Side-chain replacements in a nanobody directed at a Chloroflexota nucleotidyltransferase domain

An N-terminal methionine marked one edge of the site on this target, a nucleotidyltransferase domain-containing protein from Chloroflexota. The site also took in the first helix, a short helical segment further along, and the C-terminal tail.

Target sequence: MSKATTAALQEVKQALIDLYGVRFNQLVLYGSYARGAATAASDVDLMVVLNDDVNPATEIERLNSTVSDICLRHDLLISTFPVSLVWFEQQRSPLFLNIRREGVPL

Starting nanobody sequence: DVQLQESGGGLVQAGGSLRLSCAASGSISDLDIVGWWRQAPGKEREFVARIWDNSDTKLADSVKGRFTISIDSAENTLALQMNRLKPEDTAVYYCFAIDDEKYWGQGTQVTVSS

Folding the sequences together gives this model.
Amino acid sequence: MSKATTAALQEVKQALIDLYGVRFNQLVLYGSYARGAATAASDVDLMVVLNDDVNPATEIERLNSTVSDICLRHDLLISTFPVSLVWFEQQRSPLFLNIRREGVPL
Amino acid sequence: DVQLQESGGGLVQAGGSLRLSCAASGSISDLDIVGWWRQAPGKEREFVARIWDNSDTKLADSVKGRFTISIDSAENTLALQMNRLKPEDTAVYYCFAIDDEKYWGQGTQVTVSS
Repeated sequence: MSKATTAALQEVKQALIDLYGVRFNQLVLYGSYARGAATAASDVDLMVVLNDDVNPATEIERLNSTVSDICLRHDLLISTFPVSLVWFEQQRSPLFLNIRREGVPL
Repeated sequence: DVQLQESGGGLVQAGGSLRLSCAASGSISDLDIVGWWRQAPGKEREFVARIWDNSDTKLADSVKGRFTISIDSAENTLALQMNRLKPEDTAVYYCFAIDDEKYWGQGTQVTVSS
């Protein structure tokens, strides 16, 4: 990852810790960046794992302005996917299997 | 292109300790994320620990309080200190790194006997 990408992800992690407090469980890097296959056009794929129940539309709305600001300042595309810890641990779809195999907790 | 090589695996009794090392062909300090995964026989591989940006550490819940991850800048190695080992820790341990690409070591076997 570039220095700008690393700085952006550190800002995202801190912003999510500040926003969510005790609800925040972890931030997981997945997709092309976690596989080492990212290009300049690739989104940075982040799973936002929260300790309680998650309505994805509600959480995306809550975090959107913060993440968009970071994207603009660092010239990056960051995609967030909020999930509950229960879903993160128990879902067996190909996406979640790949995240458990290759996703890197940040 | 970075090559990673693990060492320090072996057979140890439960309650014992091992220290794994991972040597890199390039500077470990220049890698964004470095860490360890493990794979037990018949199981999916499992995250163990990583260092992000040379300072931010994270360990899996299953190993917190027992394992420590560190970089030795002088030796240019990543280390995993494993204490109070349990039979459940038996696995092949893989060093990994991420910068613009992802790199894996060949793995080192750790076997914990009861």

Nothing was measured in a laboratory: every structure and outcome here was computed. Each candidate was made from, and compared with, the best design so far. Replacements always refer to the binder, which is numbered sequentially rather than by an antibody scheme.

1. R50G/K102R. Arg50, in CDR2, hydrogen-bonded to the backbone of target Pro105 and Leu106, while Lys102, in CDR3, did so with target Ala34 and Glu102. The prediction was a large loss of binding. No reliable pose emerged. Glycine has no side chain to reach the target's tail, a plausible cause, although the replacements were not separated.

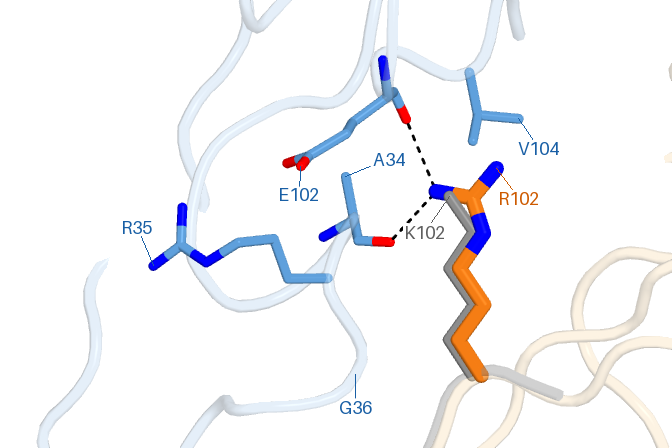
K102R beside target Ala34, Arg35 and Glu102, with the old side chain gray, the new one orange and target residues blue. Each close-up shows one of several predicted models, with close polar atoms joined by dashes; the text goes by what most predictions agree on, which may be fewer bonds.

2. D32E/D56N. Asp32, in CDR1, packed against target Met1 and bonded to its backbone; Asp56, in CDR2, formed a salt bridge with target Lys13. This variant was predicted to bind less strongly than the starting design. Glu32 reached target Lys3 and Thr6, but neutral Asn56 made no lasting contact, and the lost charge pair may have outweighed those gains.

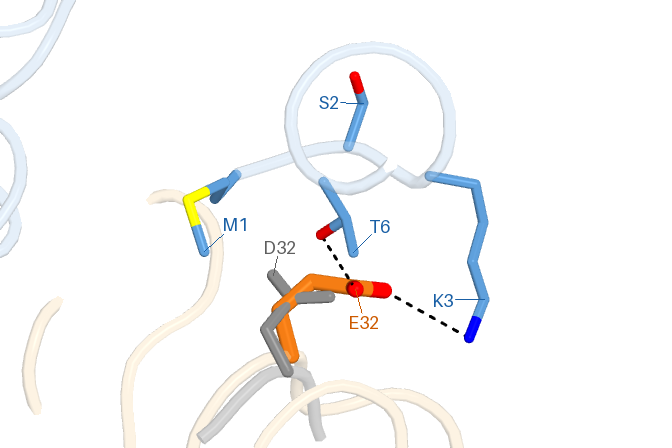
D32E beside target Met1, Ser2, Lys3 and Thr6.

3. W52M/I98M. Trp52, in CDR2, lay against target Leu9, Gln10 and Leu106, and Ile98, in CDR3, against target Ala34. The modelled interface was far poorer. The complex could not be placed with confidence. Flexible methionines may have filled these spaces less well than a broad ring and a branched chain.

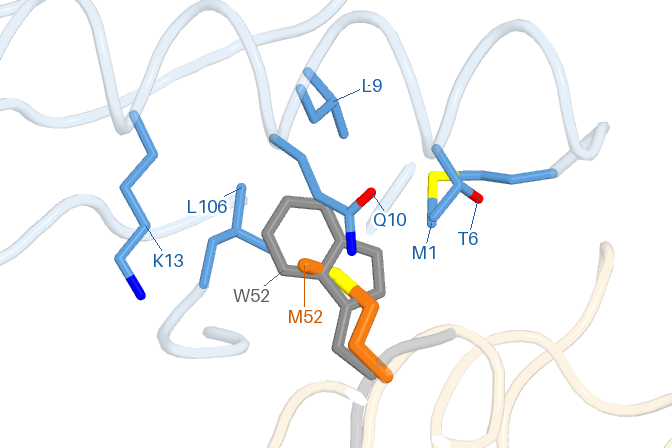
W52M among target Leu9, Gln10 and Leu106.

4. D56T/K58R. Asp56 paired with target Lys13, and nearby Lys58 rested on target Pro105. The pair was computed to be strongly unfavorable for binding. Arg58 kept the proline contact, whereas Thr56 held nothing steadily. The missing salt bridge was again a likely contributor.

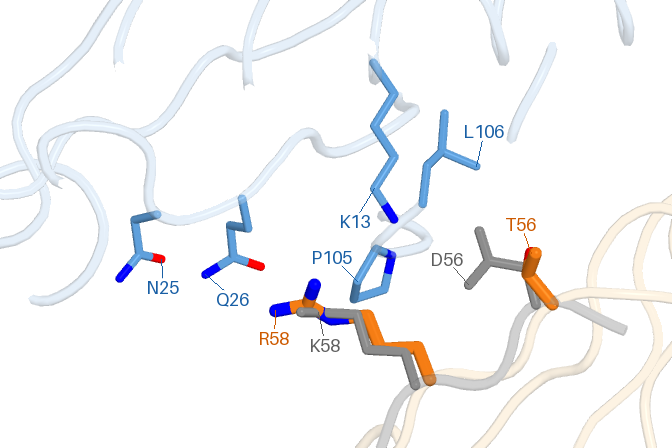
D56T/K58R near target Lys13, Pro105 and Leu106.

5. K58M/K102R. Lys58 touched target Pro105, while Lys102 packed on target Arg35 and bonded to the backbone of target Ala34 and Glu102. Predicted binding improved, and both replacements were carried forward. The contacts were unchanged and did not explain the gain, though methionine may have helped by removing a positive charge near target Lys13.

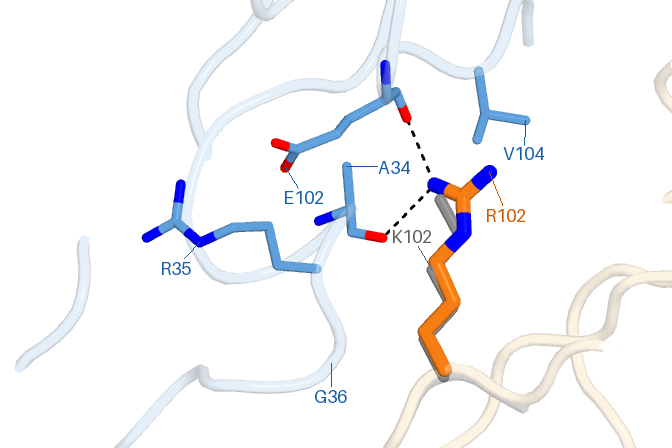
K102R beside target Ala34, Arg35 and Glu102.

6. R50V/R102L. Arg50 bonded to the backbone of the target's tail, and Arg102 to that of target Ala34 and Glu102. The variant was expected to bind much more weakly than candidate 5. It gave no dependable pose. Neither hydrophobic side chain could donate the hydrogen bonds the arginines had supplied.

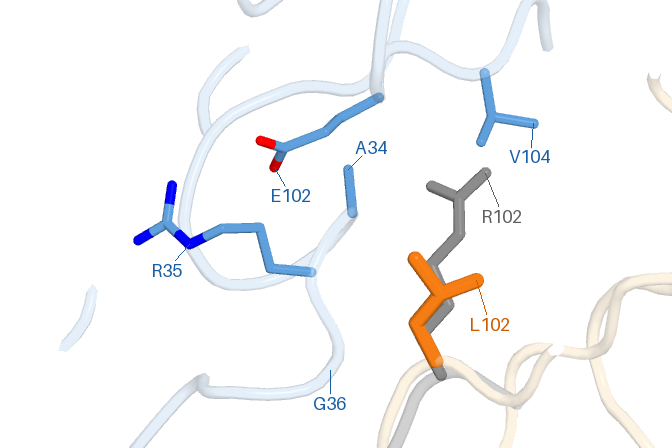
R102L, overlaid on the earlier design's pose, near target Ala34, Arg35 and Glu102.

7. R50Y/E101N. Arg50 held target Pro105 and Leu106, whereas Glu101, in CDR3, only grazed target Gly36. The computed interface was much worse. The binder's placement was uncertain. Because Glu101 had touched so little, the likelier cause was tyrosine's failure to reproduce arginine's bonding.

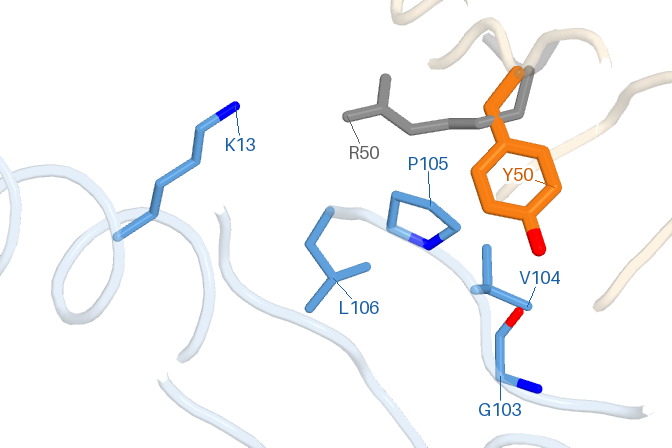
R50Y, overlaid on the earlier design's pose, near target Lys13, Pro105 and Leu106.

8. S29L/D32E. Both positions lay in CDR1, where Ser29 had no persistent target contact and Asp32 engaged only target Met1. The pair was predicted to favor binding, and both were kept. The longer Glu32 packed along target Met1, Ser2 and Lys3, forming a salt bridge with Lys3 and a hydrogen bond with Thr6. Binder Asp100 also gained a bond to the Met1 backbone. Binder Leu29 stayed out of contact, so glutamate was the likelier contributor, which would also point to D56N as the liability in candidate 2.

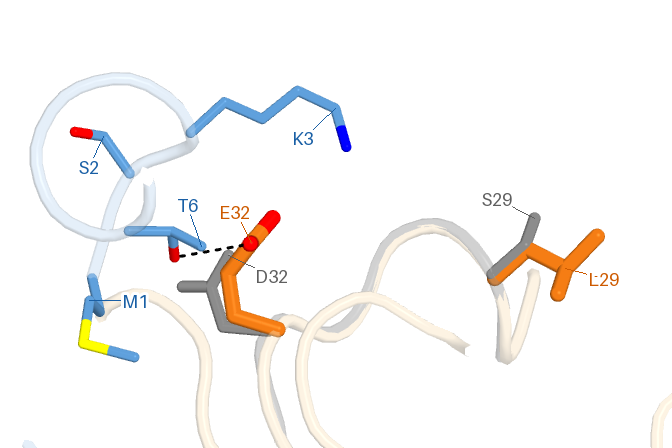
S29L/D32E near target Met1, Ser2, Lys3 and Thr6.

9. D100K/R102T. Asp100, in CDR3, bonded to the backbone of target Met1, and Arg102 engaged target Ala34, Arg35 and Glu102. Predicted binding deteriorated sharply. Lys100 only brushed the target, Thr102 bonded to the backbone from target Ala34 to Gly36 but lost Glu102, and binder Glu32 lost packing on target Ser2 and Lys3. A positive charge may have been poorly suited beside the target's amino terminus.

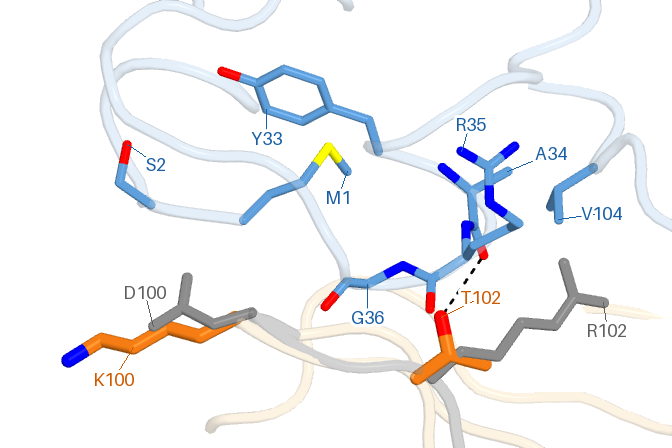
D100K/R102T near target Met1, Ala34, Arg35 and Gly36.

10. I98L/D99S. Ile98 by now only skimmed target Tyr33, Ala34 and Val104, while Asp99 made a backbone-to-backbone hydrogen bond with target Met1. The variant was predicted to bind more strongly than candidate 8, and both replacements were retained. Leu98 packed on Ala34, and Ser99 preserved the backbone bond. The binder's framework Trp37 shifted from target Arg100, Arg101 and Glu102 onto Val104, suggesting a snugger hydrophobic fit.

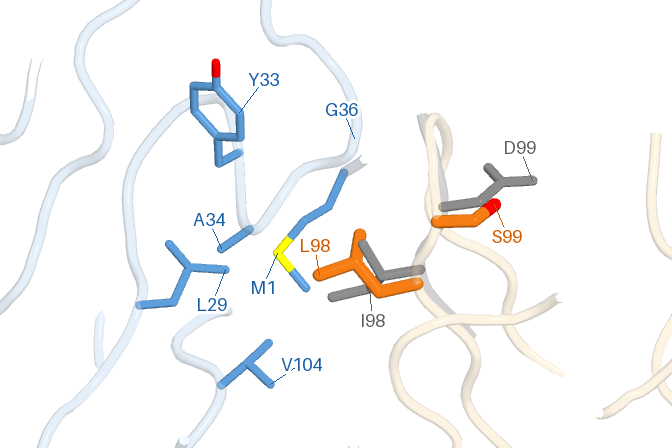
I98L/D99S near target Met1, Tyr33, Ala34 and Val104.

11. L98N/R102K. Leu98 packed on target Ala34, and Arg102 now rested only on target Arg35. The modelled interface was far worse. Both new side chains made hydrogen bonds to the target backbone, but binder Trp37 left target Val104 and binder Asp100 lost its bond to Met1. The added polar bonds apparently did not make up for lost hydrophobic packing.

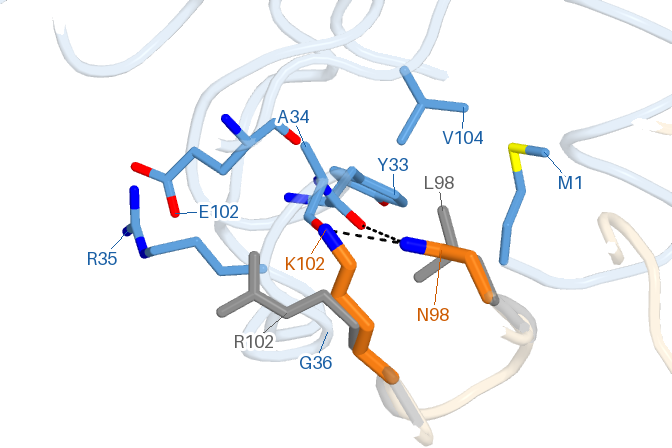
L98N/R102K near target Tyr33, Ala34, Arg35 and Glu102.

12. L98I/S99T. Leu98 contacted target Ala34, and Ser99 paired with the backbone of target Met1. The replacements were computed to be unfavorable for binding. Both contacts survived, but binder Trp37 moved from target Val104 back to Arg101 and Glu102. Two neighboring side chains branched close to the backbone may have altered how CDR3 sat.

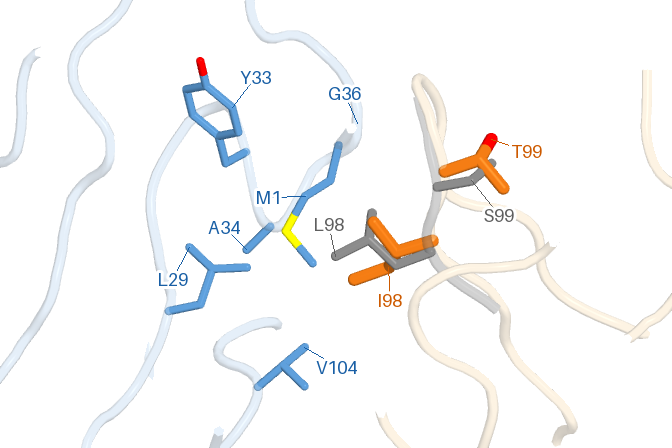
L98I/S99T near target Met1, Ala34 and Val104.

13. L29M/D100S. Binder Leu29 had no steady partner, and Asp100 bonded to the backbone of target Met1. Predicted binding held steady, and candidate 10 remained the best design so far. Met29 also stayed clear of the target, while Ser100 made only glancing contact. The Asp100 hydrogen bond therefore appeared dispensable.

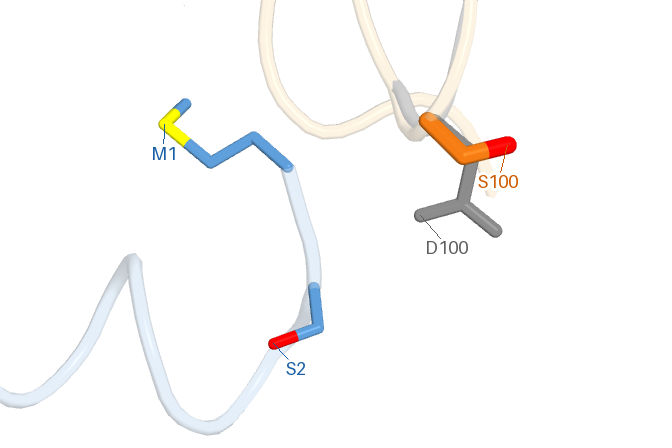
D100S beside target Met1 and Ser2.

14. W52L/R102A. Trp52 spanned target Thr6, Leu9, Gln10 and Leu106, and Arg102 lay on target Arg35. The variant was expected to bind less strongly. Ala102 still touched Arg35, but Leu52 fell short of Leu9, and binder Glu32 and Asp53 lost contacts with Thr6. The smaller side chain at 52 may have loosened the hold on the first helix.

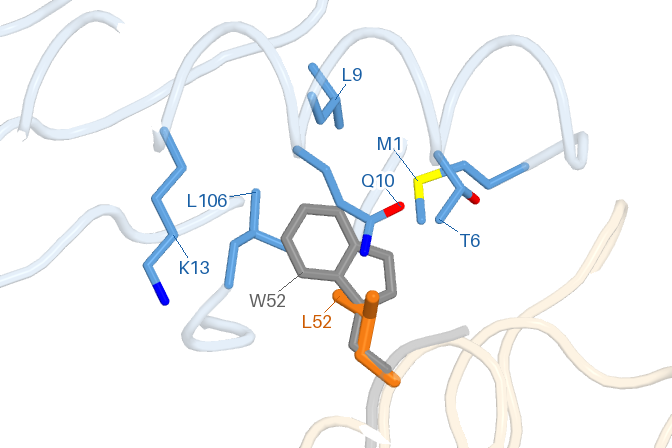
W52L among target Thr6, Leu9, Gln10 and Leu106.

15. L29F/R102W. Binder Leu29 made no regular contact, while Arg102 packed on target Arg35. The computed interface was much poorer. No credible pose was found. Tryptophan may have been too bulky beside Arg35, though an effect of phenylalanine on CDR1 could not be excluded.

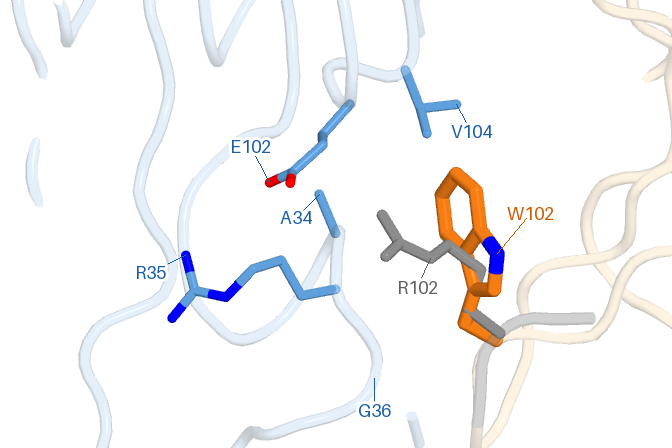
R102W near target Ala34, Arg35 and Glu102.

16. D53Y/D56S. In CDR2, Asp53 packed on target Thr6 and hydrogen-bonded to Gln10, while Asp56 paired with target Lys13. The pair was predicted to be highly unfavorable. The pose was unresolved. Removing both carboxylates probably stripped CDR2 of its polar links to the first helix.

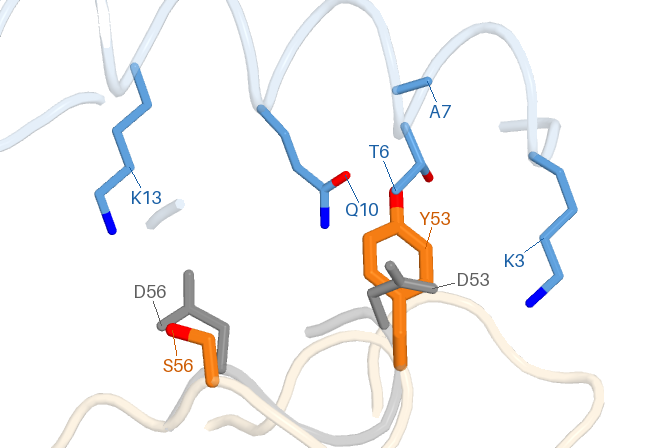
D53Y/D56S, overlaid on the earlier design's pose, near target Thr6, Gln10 and Lys13.

17. I33L/L98F. Ile33, in CDR1, touched both target Met1 and Val104, and Leu98 sat on target Ala34. Predicted binding fell steeply. Phe98 reached target Met1, Leu29, Tyr33 and Ala34, but binder Leu33 lost Met1, and binder Glu32 lost its salt bridge with Lys3. The larger ring may have gained its contacts by displacing the target's N-terminus from CDR1.

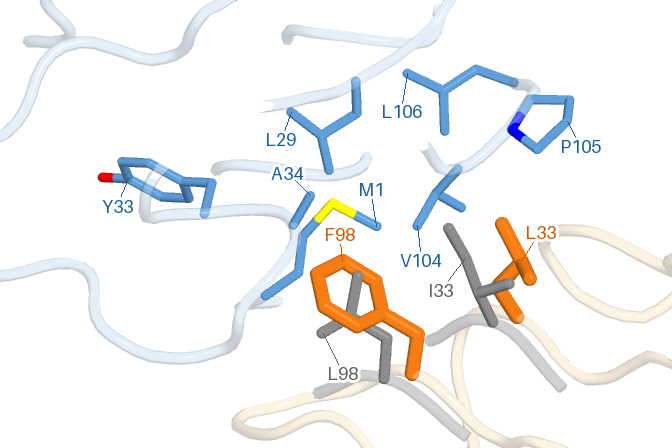
I33L/L98F among target Met1, Leu29, Tyr33, Ala34 and Val104.

18. M58R/L98R. Met58 lay lightly against target Lys13, Pro105 and Leu106, while Leu98 packed on target Ala34. The variant was modelled as binding far less strongly. It had no trustworthy pose. One arginine put positive charge near Lys13 and the other put it in a largely hydrophobic spot, and either could have been costly.

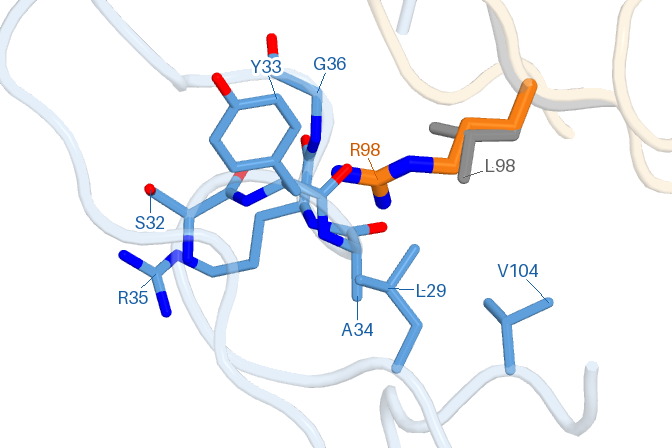
L98R, overlaid on the earlier design's pose, near target Tyr33, Ala34 and Val104.

19. R50L/D53E. Arg50 bonded to the backbone of target Pro105 and Leu106, and Asp53 to target Gln10. The predicted interface was far worse. As with every other candidate lacking Arg50, no firm pose resulted. This suggested that its hydrogen bonds outweighed any repulsion from nearby target Lys13, although Arg50 was never replaced alone.

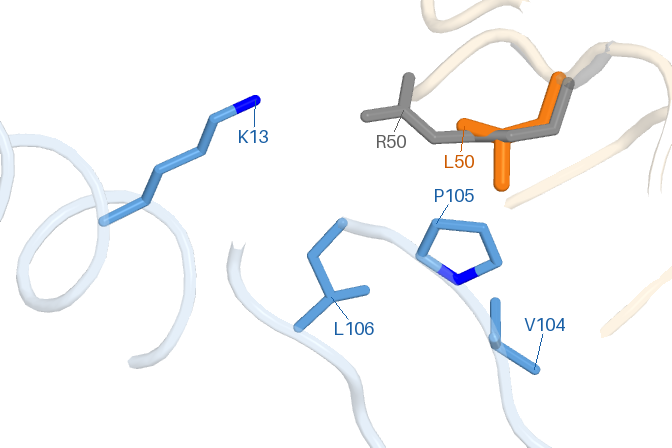
R50L near target Lys13, Pro105 and Leu106.

The best design overall was candidate 10, carrying S29L/D32E/K58M/I98L/D99S/K102R. Its interface was modelled with confidence, and it was predicted to bind far better than the starting nanobody.

Final sequence: DVQLQESGGGLVQAGGSLRLSCAASGSILDLEIVGWWRQAPGKEREFVARIWDNSDTMLADSVKGRFTISIDSAENTLALQMNRLKPEDTAVYYCFALSDERYWGQGTQVTVSS

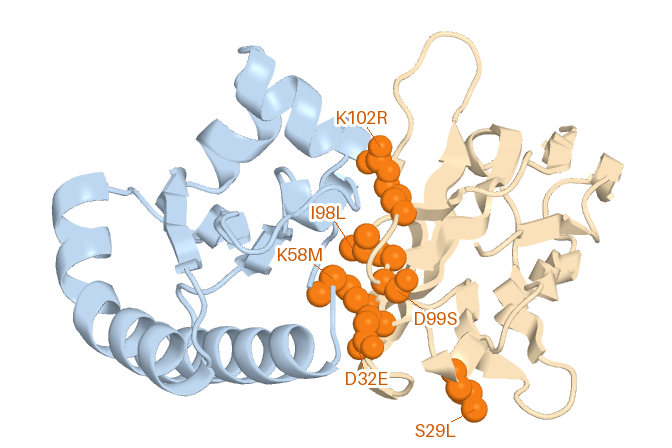
The final complex, with the target pale blue, the binder pale orange and side chains that differ from the start as orange spheres.

Because replacements came in pairs, preferences at single positions remained inferences. The predictions favored a binder that held both ends of the target chain. At the C-terminal tail, they favored Arg50 donating hydrogen bonds to the backbone, with binder Trp37, Phe47 and Phe96 packing on target Val104 and Pro105. Along the N-terminus and first helix, they favored acidic side chains, with Glu32 reaching target Lys3, Asp53 meeting Gln10 and Asp56 pairing with Lys13, together with the broad ring of Trp52. Between the ends, binder Ile33 bridged target Met1 and Val104, and the medium-sized, hydrophobic Leu98 suited target Ala34. Methionine at binder position 58 and arginine at 102 were favored together, and serine at 99 kept the backbone bond to Met1.

Binder positions 29 and 100 tolerated methionine and serine, respectively. The predictions argued against removing Arg50, neutralizing Asp56 or shrinking Trp52, against positive charge at 58 or 100, and against polar, charged or aromatic side chains at 98, even where these added contacts.